How does a binder grip a site where greasy side chains lie among polar groups and the exposed backbone of a loop? It has to cover the nonpolar surface without leaving buried polar groups short of partners. That is the problem posed by this target, a DUF1871 family protein from Thermaceae, possibly one domain of it. Every structure here, and the direction of every binding change, comes from computation and has no measurement behind it.

Target sequence: MQDLAAQVQTYLQIYDPLGLGELAPPEQLYGPVVAEIVEQLALVRSAEEAAQAIHRVLYLAYGNQAGSVRNYAELGRDLFRLFQQDA

Starting minibinder, 90 residues: SNLKGIKKFSDEEFEEKLQRLADAFINAIEASRKVSAELAQKVLNDYKDIEKGLLENGTESQRKIIREIFKENIPKAEKLVEEIKKEKAQ

Backbone model:
């Protein structure tokens, strides 16, 4: 049984939405927000809602470095699909 | 996670990125407050380890920038972790 938190962390590492993976291992960067993202993704009903939720968590944690919500569309789509498969 | 590529950045780009990194880690420590003092400490330790990796892979001018940025920001991060530990001990 795969751990949704581990999968969320993996996708955050791949997408690196803060754009800081060139300076630091992304696994060290995103760990603190994974649990909150998992909680929010359980509540979303679409890929667009997933993108918005992920962006909101990162904005609340990291401020303006989270960038624009439009940059989260692919990440949101992939994670929404992941959570649909685990239904 | 491959730091060999950092030498391609100009000093100006590198300094900007390092300050963004410092801000992100300090914010991540703050976010850890909702989770645990142990996570906050781990994030601080990770930040310190990143300095070591950057120093091993940077140019001479980049190493000066690394030392300046981390010297400025590690005390801020340490103070925040101590505040979180004090709150959780109450």
């Amino acid at each position: 049984m795969q751990d949704l938190a581990a999968q969320v962390q993996t996708y955050l590492q791949i997408y690196d939405p803060l754009g800081l993976g060139e300076l630091a291992p992304p696994e060290q960067l995103y760990g603190p927000v994974v649990a909150e993202i998992v909680e929010q993704l359980a509540l979303v009903r679409s890929a667009e809602e997933a993108a918005q939720a992920i962006h909101r968590v990162l904005y609340l944690a990291y401020g303006n470095q989270a960038g624009s919500v439009r940059n989260y569309a692919e990440l949101g789509r992939d994670l929404f699909r992941l959570f649909q498969q685990d239904a | 996670s491959n730091l060999k590529g950092i030498k391609k950045f100009s000093d100006e780009e590198f300094e900007e990125k390092l300050q963004r990194l410092a801000d992100a880690f300090i914010n991540a420590i703050e976010a850890s407050r909702k989770v645990s003092a142990e996570l906050a400490q781990k994030v601080l330790n990770d930040y310190k380890d990143i300095e070591k990796g950057l120093l091993e892979n940077g140019t001479e001018s980049q190493r000066k920038i690394i030392r300046e940025i981390f010297k400025e920001n590690i005390p801020k991060a340490e103070k925040l972790v101590e505040e979180i530990k004090k709150e959780k001990a109450q």

The binder's second helix runs along the target's Leu20 and Leu23 toward its Tyr62 and Gln65, while the third helix meets target Gln28 and Pro32. Each step is compared with the working design, the best one so far.

## Step 1: Positions 1 and 14

What does Ser1→Leu + Phe14→Gly do to the binder?

Result: The pair is predicted to weaken binding and is dropped. Binder Ser1 only grazes target Gly21 and Pro25, whereas Phe14 rests on target Leu23. The variant has no reliable placement. Glycine removes a ring and tends to loosen helices, a plausible cause, but neither mutation is tested alone.

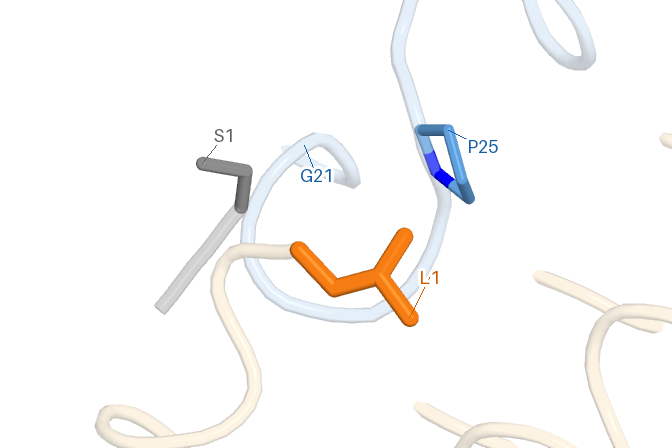
Ser1→Leu near target Gly21 and Pro25, with the old side chain gray, the new one orange and target residues blue. These views use one predicted model apiece and draw its polar contacts as dashes; the description keeps to bonds found in a majority of the models.

## Step 2: Positions 18 and 77

How does the binder fare with Leu18→Ala + Ala77→Gln?

Result: The modelled interaction gets stronger, and both mutations enter the working design. Binder position 18 skims target Leu23 before and after, and position 77, in the fourth helix, has no lasting target contact. Binder Phe25 and Val43 lose their packing against target Gln28 and Pro32, respectively, so the contacts do not explain the gain.

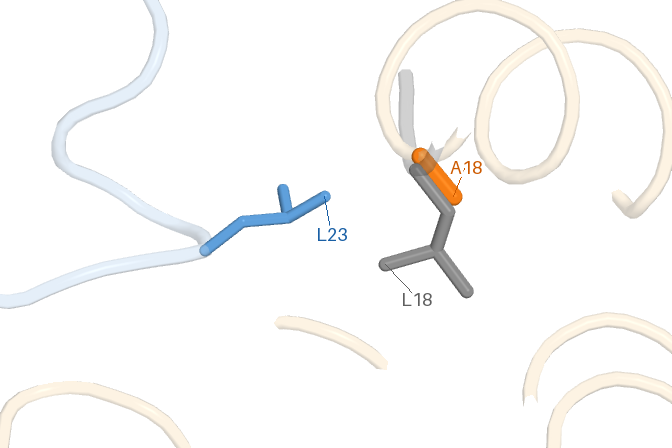
Binder Leu18→Ala beside target Leu23.

## Step 3: Position 63

What follows from Arg63→Lys in the binder's fourth helix?

Result: Predicted binding is essentially unchanged, and arginine stays. Both side chains are positive and neither steadily engages the target, so the interface probably feels little of the swap.

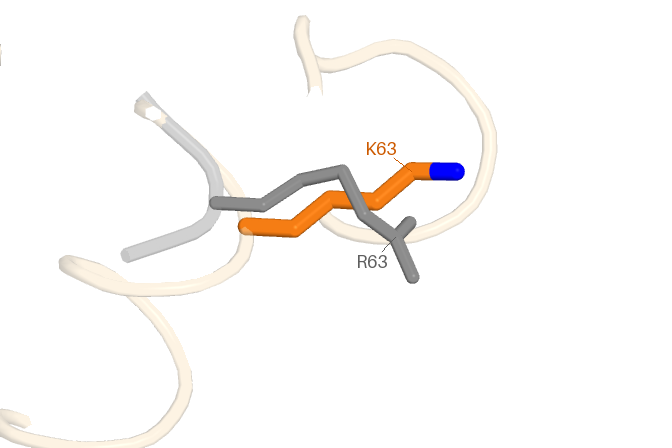
Arg63→Lys, with no target residue near enough to draw.

## Step 4: Position 20

What about Arg20→Ser, in the second helix?

Result: This is predicted to destabilize the complex and is not kept. Binder Arg20 hydrogen-bonds to the backbone of target Leu18, lies against target Leu20 and Gln65, and also hydrogen-bonds to Gln65. Serine keeps only a bond to Gln65. It is probably too short to span the site, and new packing of binder Leu21 on target Ala24 does not appear to compensate.

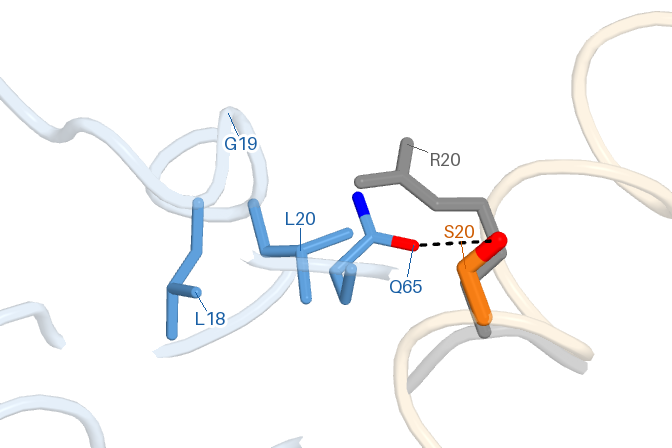
Arg20→Ser with target Leu18, Gly19, Leu20 and Gln65.

## Step 5: Positions 28 and 46

Suppose two binder side chains grow a little, with Ala28→Val + Asp46→Glu. What happens?

Result: The modelled interaction gets much weaker, and the pair is discarded. Beforehand, Ala28 touches target Tyr62, and Asp46 lies against target Gln28 and hydrogen-bonds to it. The variant cannot be placed with confidence, and this step cannot assign the loss to either mutation.

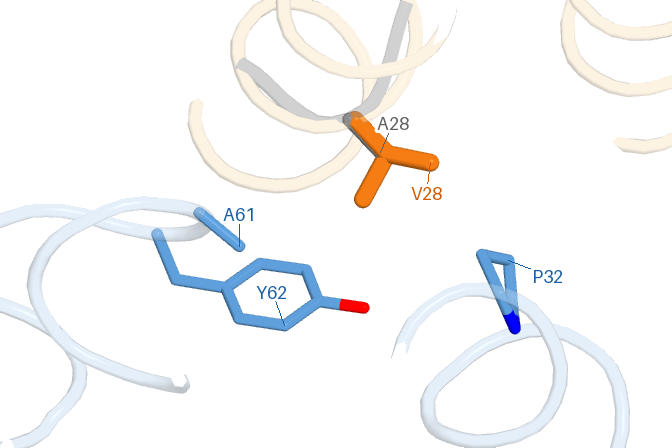
Ala28→Val among target Pro32, Ala61 and Tyr62.

## Step 6: Position 24

What does a long, flexible side chain do at binder position 24, through Ala24→Met?

Result: Predicted binding stays about level, so alanine remains. Alanine only brushes the target, while methionine settles against target Leu18, Leu20 and Tyr62, and binder Leu39 reaches target Pro32. However, binder Arg20 lets go of target Leu18 and Leu20, and binder Phe14 of target Leu23. Gains and losses may cancel.

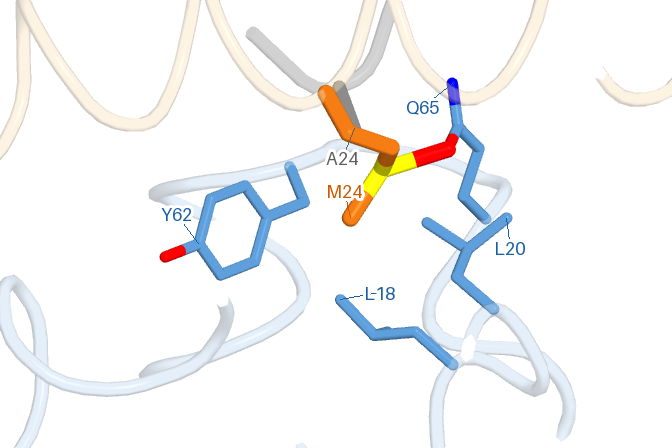
Binder Ala24→Met with target Leu18, Leu20, Tyr62 and Gln65.

## Step 7: Position 20

How does a nonpolar replacement in the binder, Arg20→Leu, compare?

Result: It is predicted to weaken binding, and arginine is retained. The leucine leans on target Gln65 but makes none of arginine's hydrogen bonds and misses target Leu20. Binder Asn27 gains contact with target Ala61, yet nonpolar bulk seems a poor substitute for a long chain with a polar tip.

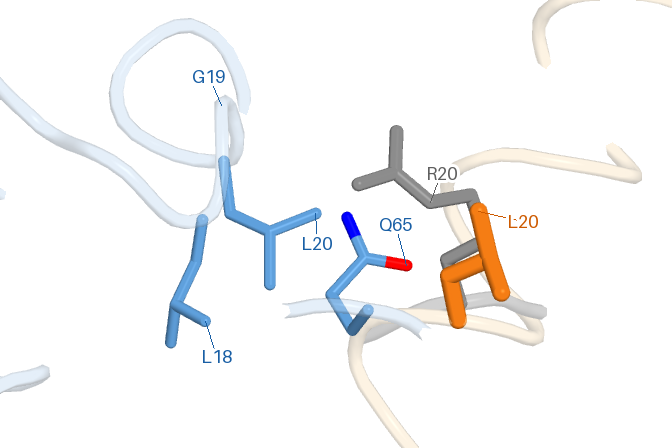
Arg20→Leu with target Leu18, Gly19, Leu20 and Gln65.

## Step 8: Positions 6 and 46

What if the binder receives two rings, Ile6→His + Asp46→Tyr?

Result: Together they are predicted to destabilize the complex greatly, and neither is kept. Ile6 has only a glancing contact with target Glu22, while Asp46 supplies a hydrogen bond to target Gln28. No dependable bound arrangement emerges for the variant, so its contacts are unknown.

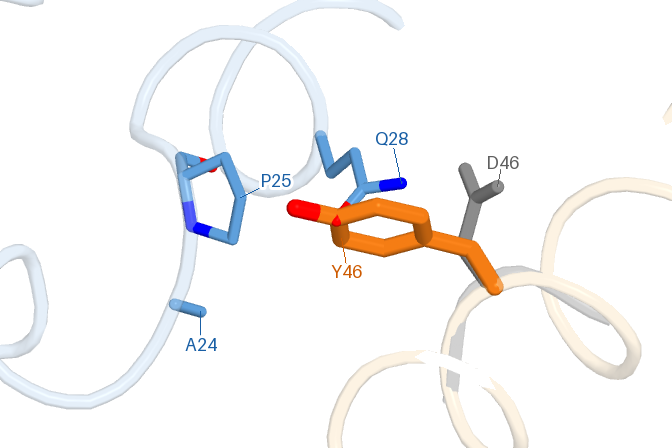
Asp46→Tyr near target Ala24, Pro25 and Gln28, with the variant laid onto the earlier design's pose.

## Step 9: Position 46

What does Asp46→Tyr do by itself?

Result: The modelled interaction gets weaker, though less so than with the pair, and aspartate stays. Tyrosine still lies against target Gln28, but the hydrogen bond is gone. Binder Arg20 also loses its backbone hydrogen bond with target Gln65, as binder Ala24 gains contact there. A compact carboxylate probably suits the amide of Gln28 better than a ring does.

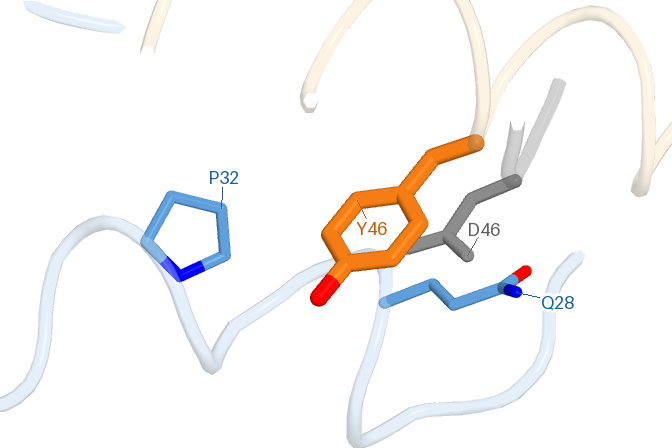
Asp46→Tyr beside target Gln28 and Pro32.

## Step 10: Positions 9 and 28

Where does extra nonpolar bulk, Phe9→Trp + Ala28→Ile, take the binder?

Result: The pair is predicted to weaken binding sharply and is set aside. In the working design, Phe9 sits in a loop against target Glu22, and Ala28 meets target Tyr62. Either larger residue might crowd its surroundings, but without a trustworthy model of the bound variant, that is conjecture.

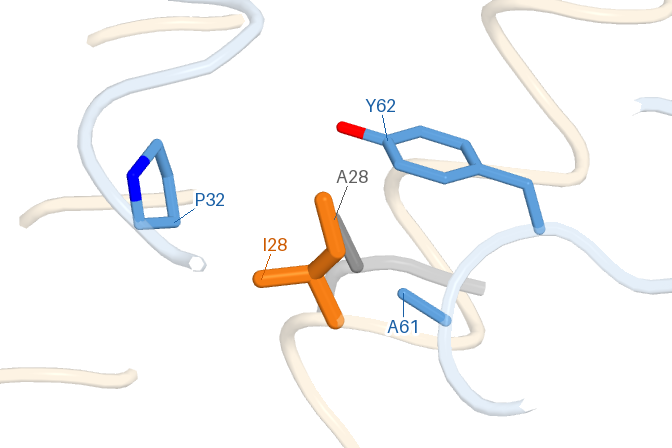
Ala28→Ile among target Pro32, Ala61 and Tyr62.

## Step 11: Position 23

What comes of Asp23→His, at the edge of the binder's contact surface?

Result: It is predicted to destabilize the complex and is dropped. Both residues merely skim target Gln65, and binder Asn27 gains contact with target Ala61. These contacts leave the loss unexplained.

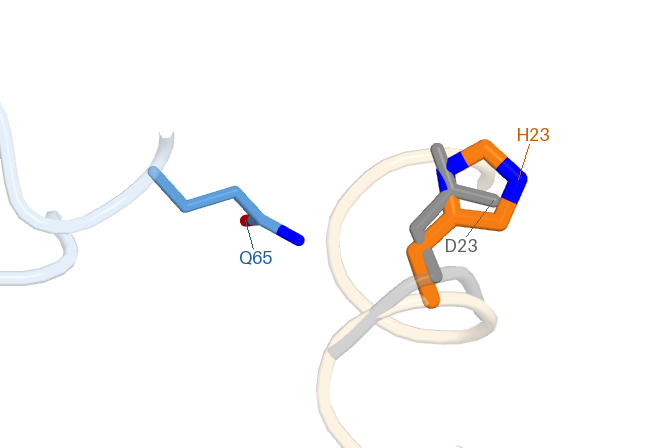
Asp23→His near target Gln65.

## Step 12: Positions 20 and 46

How does the binder respond to Arg20→Thr + Asp46→Tyr?

Result: The modelled interaction gets far weaker, and the working design stands. The mutations replace the side chains that hydrogen-bond to target Leu18, Gln65 and Gln28, and the variant's placement is uncertain. Tyrosine alone is already unfavorable, and losing arginine plausibly adds to the cost.

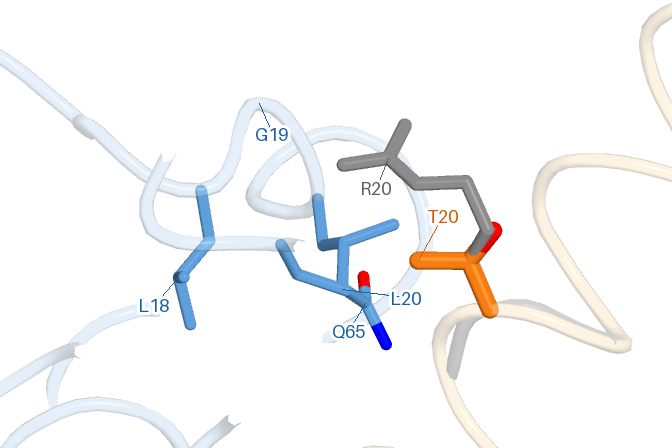
Arg20→Thr near target Leu18, Gly19, Leu20 and Gln65, with the variant laid onto the earlier design's pose.

## Step 13: Position 27

What happens when an amide in the binder's second helix becomes a ring, Asn27→His?

Result: This is predicted to strengthen binding, and His27 joins the working design. Asparagine touches target Tyr62 and hydrogen-bonds to its backbone. Histidine gives up that bond but covers both Tyr62 and Gly63. A hydrogen bond appears between the backbones of binder Ala28 and target Ala61, while binder Arg20 loses its backbone bond with target Gln65. A closer local fit may explain the gain.

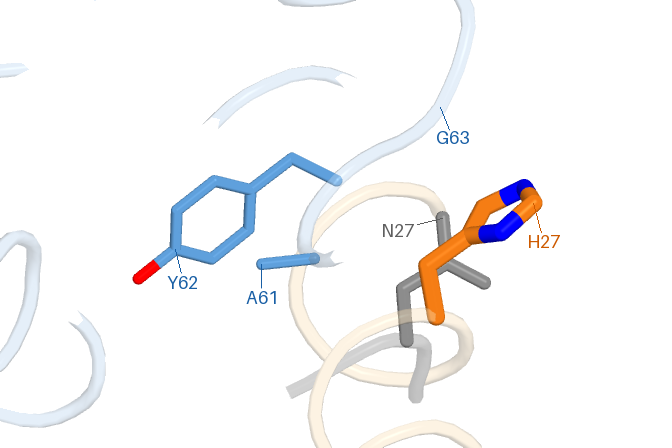
Asn27→His with target Ala61, Tyr62 and Gly63.

## Step 14: Position 24

With His27 in place, what does binder Ala24→Met do?

Result: Now it is predicted to weaken binding, so alanine stays. Alanine contacts target Tyr62, and methionine adds target Leu18, Leu20 and Leu29, with further packing gained elsewhere. But binder Lys17 and Ala28 lose their hydrogen bonds to the backbone of target Gly19 and Ala61, respectively. As in step 6, methionine seems to gain contact at its neighbors' expense.

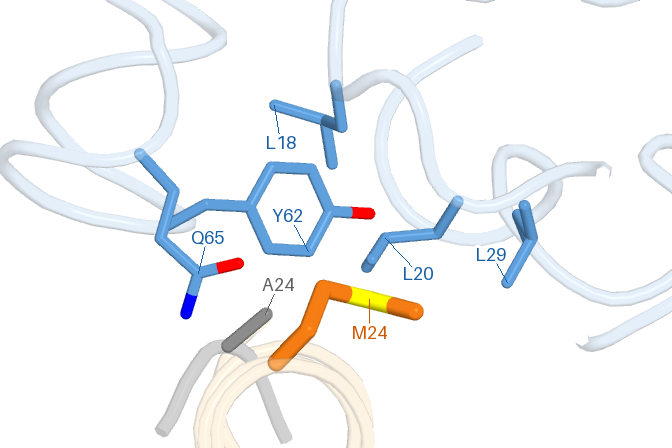
Binder Ala24→Met with target Leu18, Leu20, Leu29, Tyr62 and Gln65.

## Step 15: Positions 6 and 25

What should we expect from Ile6→Trp + Phe25→Met?

Result: The pair is predicted to destabilize the complex severely and is not kept. Tryptophan presses against target Glu22 and Leu23, where isoleucine hardly reaches Glu22, while methionine loses phenylalanine's light touch on target Gln28 and Leu29. Despite other new packing, the salt bridge from binder Lys8 to target Glu22 disappears, and binder Leu3 and Ala24 come off target Leu23 and Tyr62. Those losses may dominate, but either mutation could be responsible.

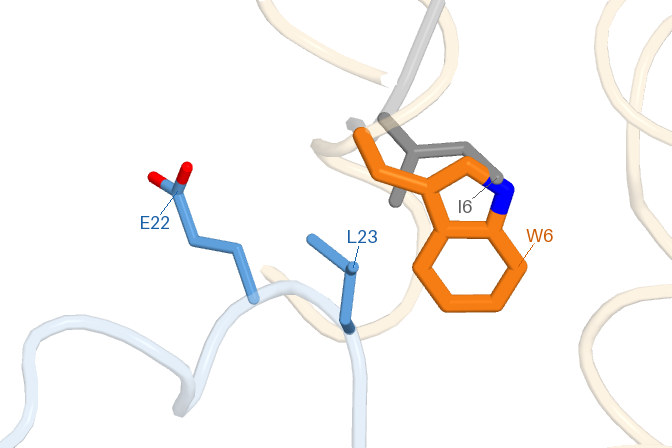
Ile6→Trp beside target Glu22 and Leu23.

## Step 16: Position 27

What if the binder trades its new ring for a flexible chain, His27→Met?

Result: The modelled interaction gets weaker, and histidine remains. Methionine covers the same target residues, Tyr62 and Gly63, but the backbone bond between binder Ala28 and target Ala61 is lost. Of the three residues tried here, only histidine comes with that bond, which suggests it helps align the backbones.

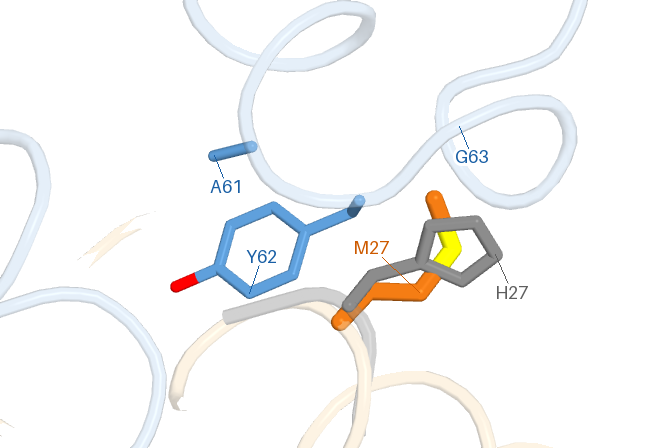
His27→Met with target Ala61, Tyr62 and Gly63.

## Step 17: Position 23

What does lengthening a binder acid, Asp23→Glu, bring?

Result: The modelled interaction is about as strong as before, and aspartate stays. Glutamate turns a faint contact with target Gln65 into a hydrogen bond. Competition from water and the cost of ordering a longer chain may offset its value.

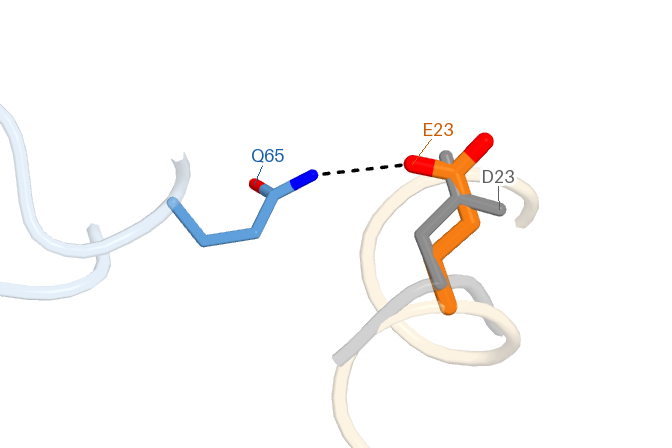
Asp23→Glu near target Gln65.

## Step 18: Position 28

How does Ala28→Val fare on its own?

Result: It is predicted to strengthen binding greatly and is carried forward. Valine keeps alanine's contact with target Tyr62 and its backbone bond to Ala61, and adds packing against target Pro32 and Ala61. Binder His27 now touches Ala61 and hydrogen-bonds to its backbone, and binder Ala24 meets target Gln65. Valine appears to fill a small nonpolar space without displacing its neighbors. The contrast with step 5 could reflect Glu46 there, His27 here, or both.

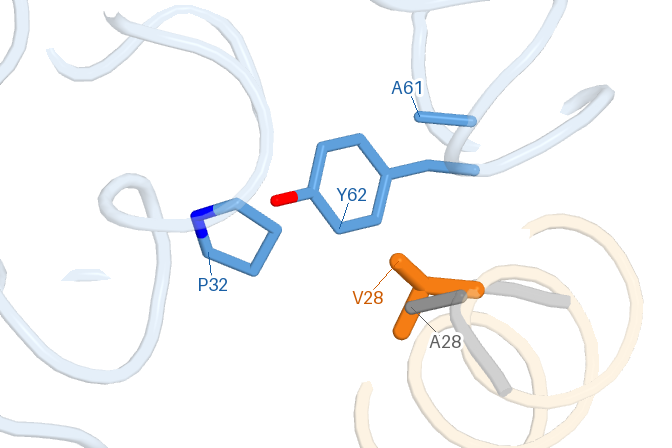
Ala28→Val among target Pro32, Ala61 and Tyr62.

## Step 19: Position 18

What does a branched side chain do at binder position 18, through Ala18→Ile?

Result: Predicted binding hardly moves, and alanine is kept. Isoleucine rests on target Leu23, which alanine only grazes, and binder Ile50 gains contact with target Gln28. Leu23 is already well surrounded, so further cover may add little.

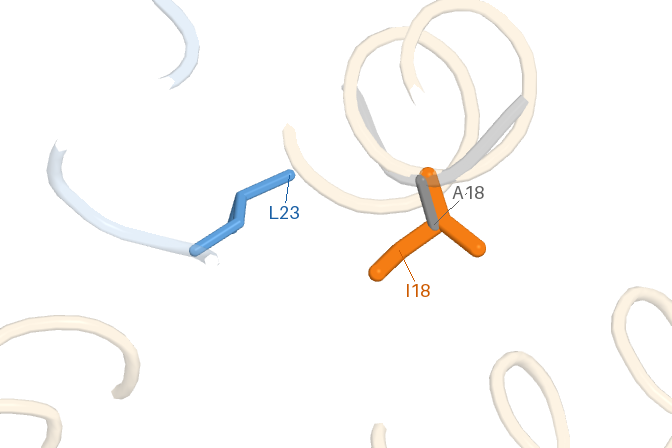
Ala18→Ile beside target Leu23.

## What the target wants

The best design overall carries Leu18→Ala + Asn27→His + Ala28→Val + Ala77→Gln. It is predicted to bind far more strongly than the starting design, and its interface is modelled with confidence.

Final sequence: SNLKGIKKFSDEEFEEKAQRLADAFIHVIEASRKVSAELAQKVLNDYKDIEKGLLENGTESQRKIIREIFKENIPKQEKLVEEIKKEKAQ

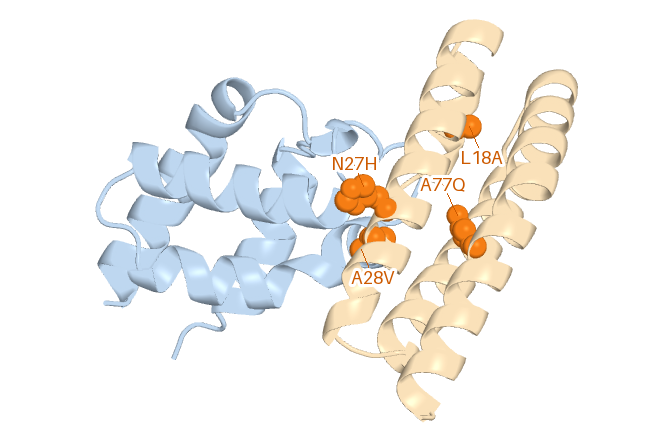
The whole final complex, with the target pale blue, the binder pale orange and the side chains that differ from the start as orange spheres.

The predictions favor snug packing that preserves hydrogen bonds, especially those to the target's backbone. On the binder, that means histidine at 27 against target Ala61, Tyr62 and Gly63, and a small branched valine at 28 against target Pro32, Ala61 and Tyr62. They also favor a long, polar-tipped arginine at 20, linking target Leu18 and Gln65, and a short aspartate at 46 facing target Gln28.

In the final model, binder Leu3, Phe14, Leu21 and Leu54 form a nonpolar cover over target Leu23, binder Lys8 pairs with target Glu22, and binder Lys17 bonds to the backbone of target Gly19, although none of these is tested alone.

The predictions argue against serine or leucine at binder position 20, histidine at 23, methionine at 27 and tyrosine at 46. They favor leaving position 24 small, and avoiding added bulk that gains contact at the price of a neighbor's hydrogen bond or salt bridge.